A glutamate on a helix of Asl8081, a protein from Nostocales, sits among several heavy-chain side chains of the antibody Fv examined here. Every structure and outcome below is computed, so changes in binding are predictions rather than measurements.

Target: MTYITSIERIGIAKATQKNISQILTIRFKDVPTELVEKLNKLYDIELLNQLLEKAVTIGSISEFGQQLSQEDKKIDNETSK

Starting design: VH: EVQLVESGGGLVQPGGSLRLSCAASGFTFSFRSMNWVRQAPGKGLEWVGEIEAKIFGGTTHYAESVKGRFTISRDDSKNSLYLQMNSLKTEDTAVYYCARLGYGPVPGAPESEGQAPWGQGTTVTVSS VL: DIVMTQTPLSLSVTPGQPASISCKSSQSLVTKRRPNELNWVLQKPGQSPQRLIYEISNRASGVPDRFSGSGSGTDFTLKISRVEAEDVGVYYCMQDLQNPTFGQGTKLEIK

Folding the sequences together gives this model.
Amino acid sequence: MTYITSIERIGIAKATQKNISQILTIRFKDVPTELVEKLNKLYDIELLNQLLEKAVTIGSISEFGQQLSQEDKKIDNETSK
Amino acid sequence: EVQLVESGGGLVQPGGSLRLSCAASGFTFSFRSMNWVRQAPGKGLEWVGEIEAKIFGGTTHYAESVKGRFTISRDDSKNSLYLQMNSLKTEDTAVYYCARLGYGPVPGAPESEGQAPWGQGTTVTVSS
Amino acid sequence: DIVMTQTPLSLSVTPGQPASISCKSSQSLVTKRRPNELNWVLQKPGQSPQRLIYEISNRASGVPDRFSGSGSGTDFTLKISRVEAEDVGVYYCMQDLQNPTFGQGTKLEIK
């Protein structure tokens, strides 16, 4: 049933969101809540895995935030097609 | 207590300019993207624009109806949001609200960060 | 822009009776990356708007459980199980998938 997301997919997405937030908190300590809110709205597992890698390697929380904002804009553009 | 308080509304002639302010308190203003929303008399709500938090690049976005005429800015040191309105038209007559839109609560964060507050609004009337 | 269409635009309800408001988007609010970005906002007479429901079905803090939201894709519904006098006002749906857009509003009145 294509309109129902499996419980496993949702669970993987939420776990990955949480792991990203934990890594950012360990590395940068002060993670803005709106960044976590934007992250928690992402359910694309491939994108979340890419962001998980970035959370480990990125140089600053601001750089992560800007990349996340760019991904939001891509989502907005893709939905109209 | 989370509060947003708009000011600067008034009567202005078509083609004129006006600057609105929004004073924020009760949350970490610098962490939040902020929005302007307006409501023409007897009409529904219309999004005007957004300025992102600095951590997201601080970029602005505008409704097509106001692009090129309105400019959103912020001063995080004063917890303040601004709307500069130029080349005003009669159709810009509305109550203007500042607001936090969109997001839900984050587990473990203060309750104030999960709210979506709106100010009381400030009235702009564009009339000859 | 995503157009949000509400029905009915006006609703008159006897206290204690249920009410239902429909909201339809001009395109799906479901994406691979973000499911359903649909909110409900209430503007009581003489007051500023306040958020009622976020992400289709989650009640904002302080919102009574007689309010419920449902739907997906393009079709969304706000229900009030038992209307009370304090529920009067104009209800707006709003999408936040793209630049936000609001429905026309549904005015709820007490008979």

That glutamate is Glu34. Binder residues are marked HC (heavy chain) or LC (light chain), and unmarked residues belong to the target. Numbering is sequential along each chain. Each variant is built on and compared with the incumbent, the best design so far.

## Variant 1

Problem: What follows from changing HC Gly114 to Asn in CDR-H3?

Solution: The variant ranks far higher and becomes the incumbent. Glycine has no steady target contact and asparagine only grazes Thr33, so contacts hardly explain the gain. Replacing flexible glycine may steady the loop.

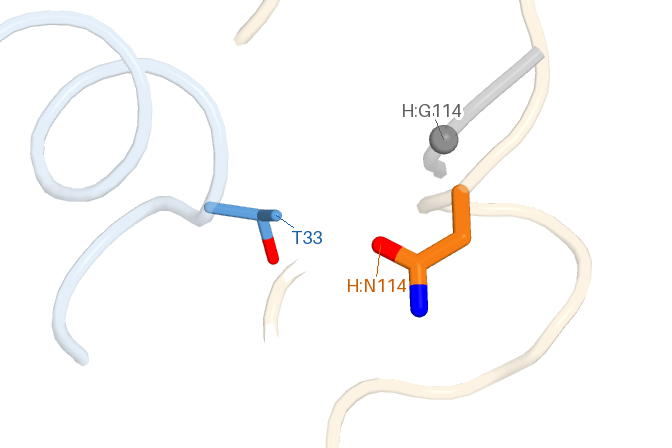
HC Gly114 to Asn near Thr33, with the old residue gray, the new orange and the target blue. Only one of the repeated predictions is pictured each time, with dashes for its possible hydrogen bonds; the discussion ignores those that don't recur across predictions.

## Variant 2

Problem: How does HC Asn114 to Met fare with LC Glu55 to Arg in CDR-L2?

Solution: The pair is predicted to be very harmful. Methionine loses the light touch on Thr33, and arginine forfeits a salt bridge to Lys41. Reversing the charge beside that lysine plausibly contributes.

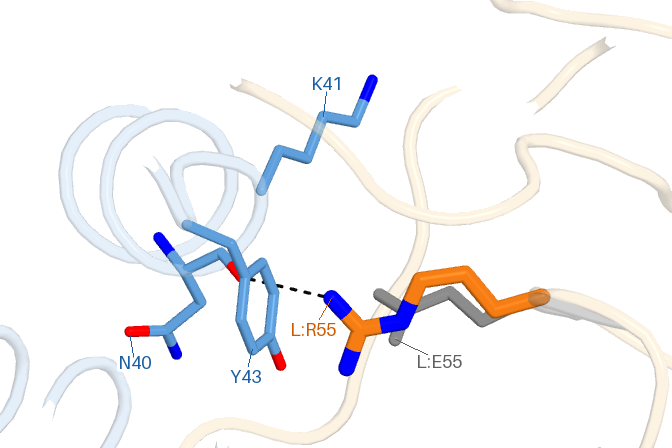
LC Glu55 to Arg beside Asn40, Lys41 and Tyr43.

## Variant 3

Problem: What about LC Lys32 to His and LC Arg33 to Tyr in CDR-L1?

Solution: This ranks far lower. Histidine only brushes Asp44, while tyrosine lacks arginine's hydrogen bonds to the Tyr43 and Glu71 backbones. Removing two positive charges probably suits this acidic patch poorly.

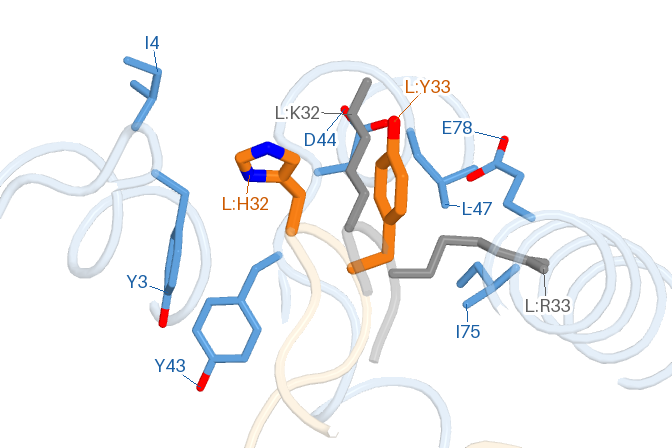
LC Lys32 to His and LC Arg33 to Tyr near Tyr43, Asp44 and Ile75.

## Variant 4

Problem: What comes of HC Glu113 to Thr with LC Lys32 to Arg?

Solution: By the model, binding is much less likely. Threonine still rests against Thr33, and arginine gains salt bridges to Asp44 and Glu78, so the contacts leave the drop unexplained.

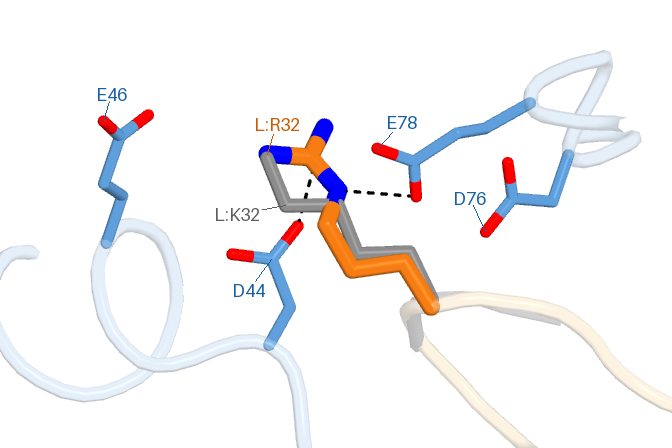
LC Lys32 to Arg among Asp44, Asp76 and Glu78.

## Variant 5

Problem: How do HC Ile55 to Phe in CDR-H2 and HC Val106 to Ala in CDR-H3 perform?

Solution: Together they are predicted to be highly damaging. Phenylalanine still meets Pro32, but the backbone hydrogen bond with Gln66 disappears. Alanine scarcely reaches Thr33 and Val36, where valine packs. Either loss could matter.

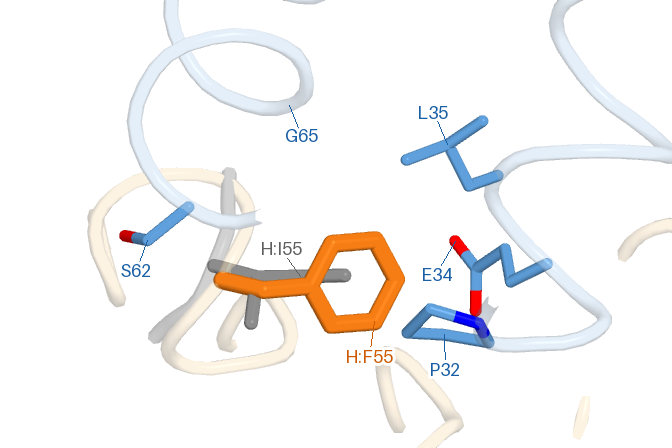
HC Ile55 to Phe against Pro32, Leu35 and Ser62.

## Variant 6

Problem: Where does LC Lys32 to Arg with LC Pro35 to Gly rank?

Solution: It ranks lower. Arginine forms a salt bridge with Asp44, while glycine trades proline's packing against Tyr43 for a backbone hydrogen bond with Lys41. Losing the rigid ring may outweigh both new bonds.

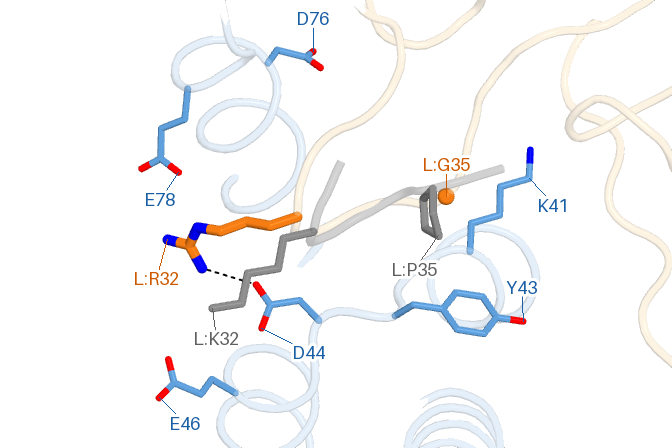
LC Lys32 to Arg and LC Pro35 to Gly near Lys41, Tyr43 and Asp44.

## Variant 7

Problem: What happens with HC Ile55 to Val and LC Glu37 to Gln?

Solution: The pair is predicted to be helpful, and both edits join the incumbent. Valine lies against Pro32 and Ile61, preserving the Gln66 backbone bond. Glutamine gives up a salt bridge to Lys41, but the HC Tyr103 backbone now bonds to that lysine, perhaps compensating.

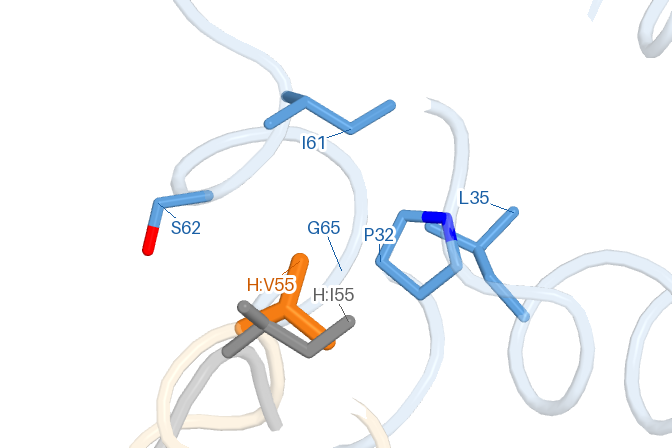
HC Ile55 to Val beside Pro32, Leu35 and Ile61.

## Variant 8

Problem: How does HC Phe31 to Asp in CDR-H1 fare with LC Gln98 to Arg in CDR-L3?

Solution: This ranks better and becomes the incumbent. Aspartate keeps the Pro32 contact, arginine keeps the bond to Asp76's backbone, and LC Arg34 gains one to Asp72's. Extra positive charge may suit the target's acidic tail, though neither edit is isolated.

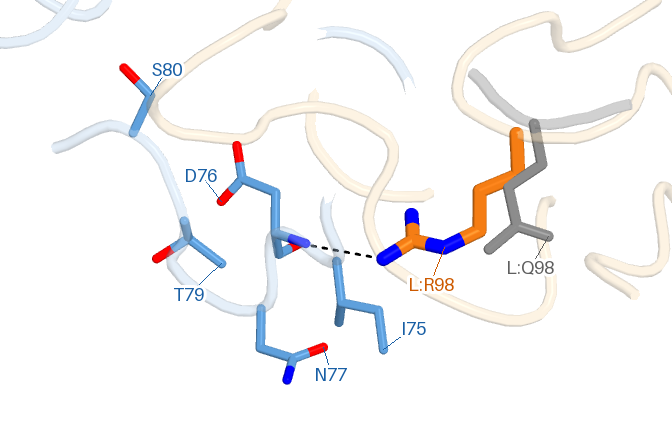
LC Gln98 to Arg near Asp76 and Thr79.

## Variant 9

Problem: What does HC Gly102 to Leu do in CDR-H3?

Solution: It is predicted to be harmless, ranking about level, and the incumbent stays. Glycine just brushes Glu37, whereas leucine presses against Glu34 and Lys41. HC Phe56 loses contact with Ser69, possibly offsetting the added packing.

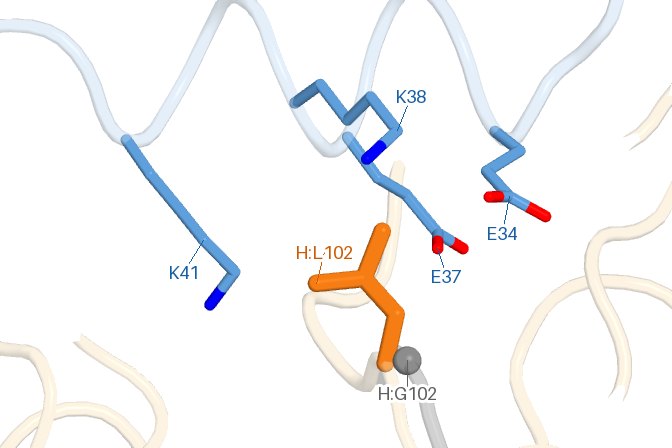
HC Gly102 to Leu facing Glu34, Glu37 and Lys41.

## Variant 10

Problem: What results from HC Ser33 to Ala with LC Lys32 to Arg?

Solution: The variant ranks far worse. Without serine's hydroxyl, alanine bonds to Glu34 only through its backbone. Arginine leaves Asp44 and Glu78 and approaches the like-charged Arg9. Both changes could be costly.

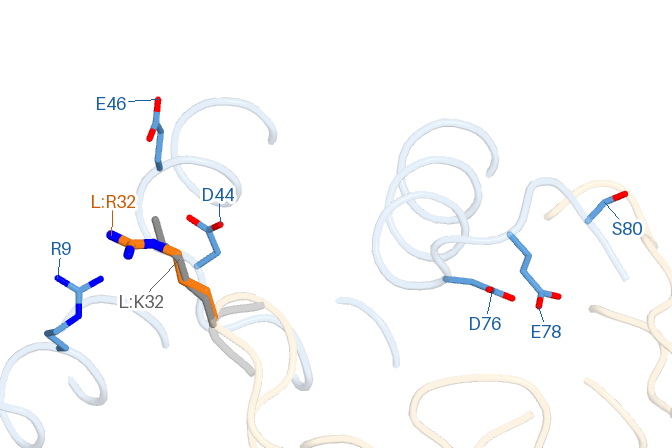
LC Lys32 to Arg with Arg9, Asp44 and Glu78.

## Variant 11

Problem: Where do HC Glu52 to Tyr and HC Val106 to Ile leave the design?

Solution: They are predicted to be tolerated, with no clear gain, and are not kept. Tyrosine swaps the Lys73 salt bridge for a hydrogen bond to Asp72, while HC Glu50 picks up Lys73, perhaps compensating. Isoleucine retains the Val36 contact.

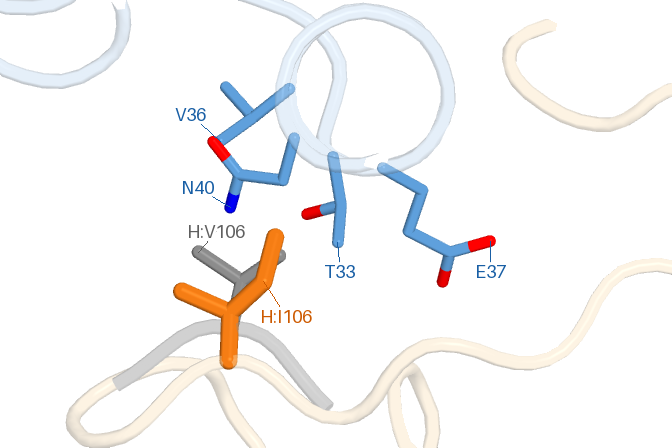
HC Val106 to Ile beside Thr33, Val36 and Glu37.

## Variant 12

Problem: What about HC Gly57 to Thr in CDR-H2 with LC Pro35 to His?

Solution: The model finds this much less likely to bind. Histidine still meets Tyr43. Threonine packs against Gln66, but HC Val55 loses its backbone bond there, suggesting that a side chain disturbs the loop.

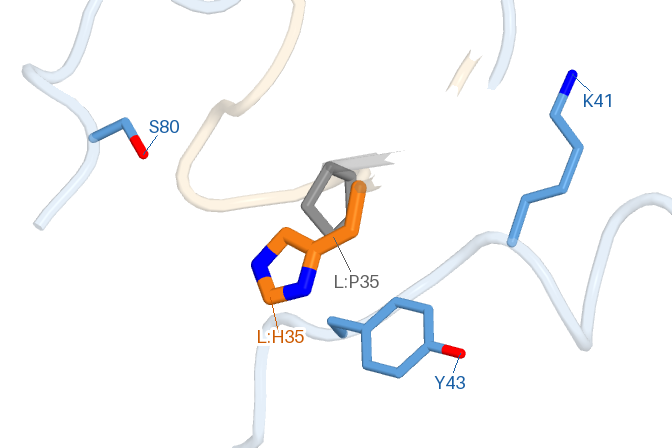
LC Pro35 to His near Lys41 and Tyr43.

## Variant 13

Problem: How do HC Glu52 to Trp and HC Ala109 to Leu perform?

Solution: They rank far lower. The complex cannot be modelled reliably, so the new contacts are unknown. Tryptophan cannot replace glutamate's salt bridge to Lys73, and either it or the leucine near Thr33 may be too bulky.

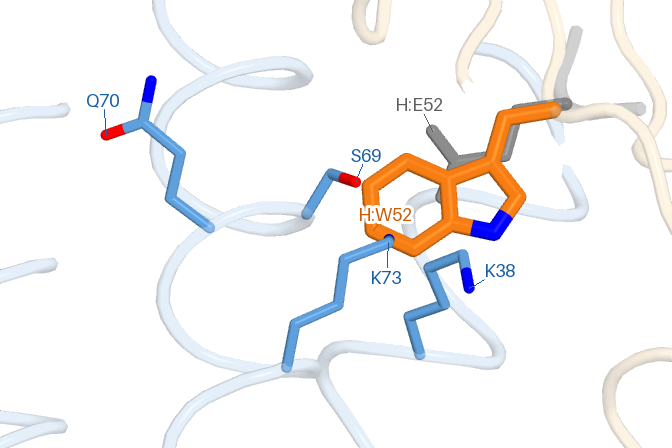
HC Glu52 to Trp near Ser69 and Lys73, overlaid on the incumbent's pose.

## Variant 14

Problem: What does HC Arg32 to Tyr do in CDR-H1?

Solution: It is predicted to be harmful. Tyrosine still lies against Glu34 but loses arginine's salt bridges to Glu34 and Glu37. Charge appears to matter here beyond packing.

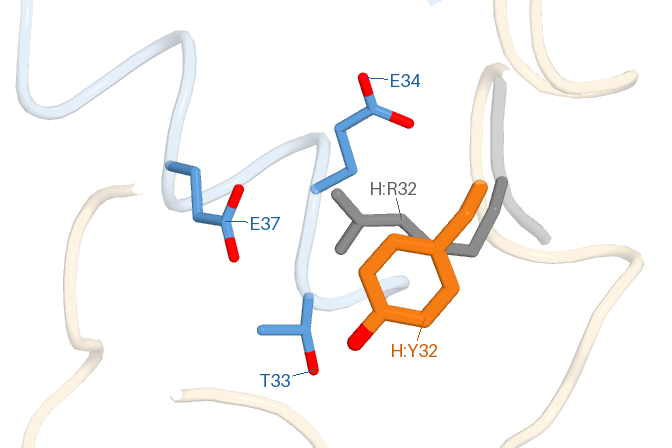
HC Arg32 to Tyr facing Glu34 and Glu37.

## Variant 15

Problem: What if HC Arg32 to Tyr comes with HC Ser33 to Ala?

Solution: This ranks far worse than the incumbent, and no trustworthy placement emerges. Tyrosine alone costs less, which implicates the alanine, probably through loss of serine's side-chain hydrogen bond to Glu34.

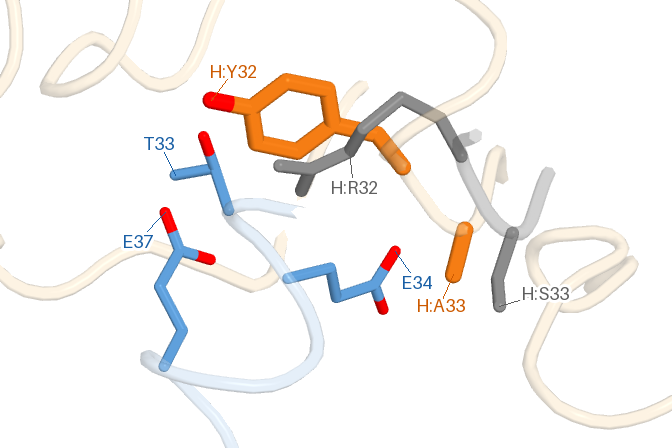
HC Arg32 to Tyr and HC Ser33 to Ala beside Thr33, Glu34 and Glu37.

## Variant 16

Problem: What follows from HC Gly57 to Tyr with HC Val106 to Met?

Solution: The combination is predicted to be very damaging. Methionine contacts Val36 and Glu37, as the tolerated isoleucine does. Tyrosine leans on Ser62 and Gln66, and HC Val55 again loses its backbone bond, so suspicion falls on replacing glycine, without proof.

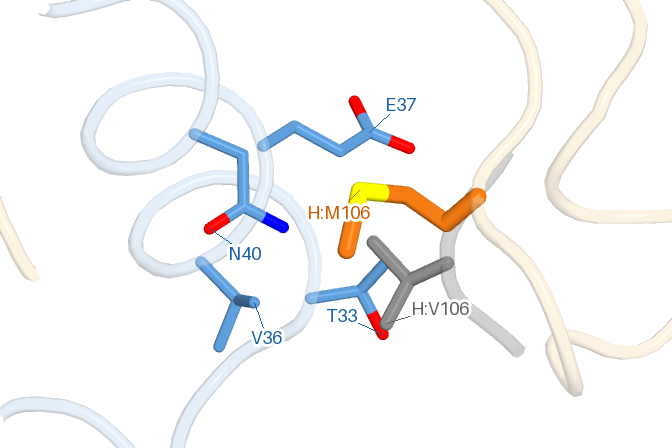
HC Val106 to Met near Val36 and Glu37.

## Variant 17

Problem: How does LC Ser28 to Gly in CDR-L1 fare?

Solution: It ranks about the same, and the incumbent stands. Neither residue holds a steady target contact, which likely explains the indifference.

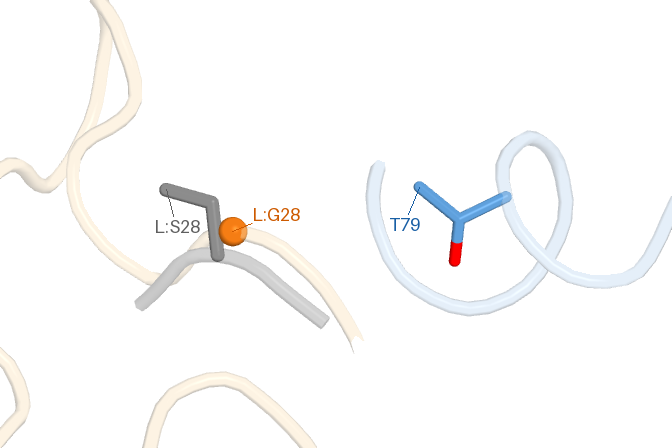
LC Ser28 to Gly with Thr79.

## What the predictions favor

The best design of the series ranks far above the start and has a confidently modelled interface. It carries HC Phe31 to Asp, HC Ile55 to Val, HC Gly114 to Asn, LC Glu37 to Gln and LC Gln98 to Arg.

Final design: VH: EVQLVESGGGLVQPGGSLRLSCAASGFTFSDRSMNWVRQAPGKGLEWVGEIEAKVFGGTTHYAESVKGRFTISRDDSKNSLYLQMNSLKTEDTAVYYCARLGYGPVPGAPESENQAPWGQGTTVTVSS VL: DIVMTQTPLSLSVTPGQPASISCKSSQSLVTKRRPNQLNWVLQKPGQSPQRLIYEISNRASGVPDRFSGSGSGTDFTLKISRVEAEDVGVYYCMQDLRNPTFGQGTKLEIK

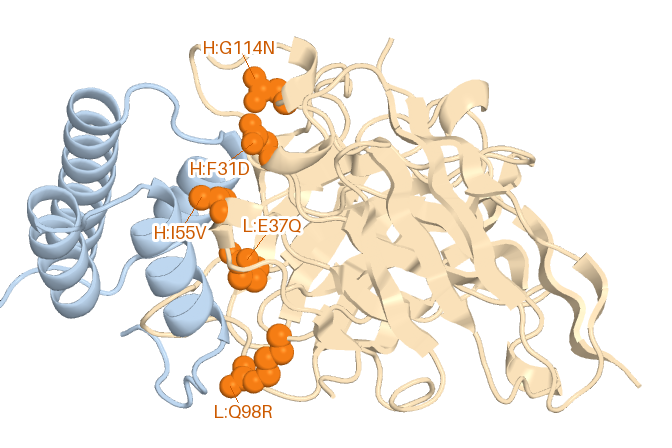
The final complex, with the target pale blue, the binder pale orange and side chains that differ from the start as orange spheres.

The predictions most clearly favor a positive charge at HC 32 for Glu34 and Glu37, a small hydroxyl at HC 33 for Glu34, and asparagine over glycine at HC 114. Paired edits suggest, less firmly, branched aliphatic side chains at HC 55 and HC 106, against Pro32 and Val36, and glycine at HC 57 to preserve the neighboring backbone bond with Gln66. They also point to a basic CDR-L1 facing Asp44 and the acidic tail, proline at LC 35 against Tyr43, and acidic partners near Lys41 and Lys73.

The predictions disfavor stripping polar partners from Glu34, and variants that put positive charge beside Lys41 or crowd the loop at Gln66 rank poorly. So does every variant with arginine at LC 32, even when it adds salt bridges: extra contacts alone do not ensure better predicted binding.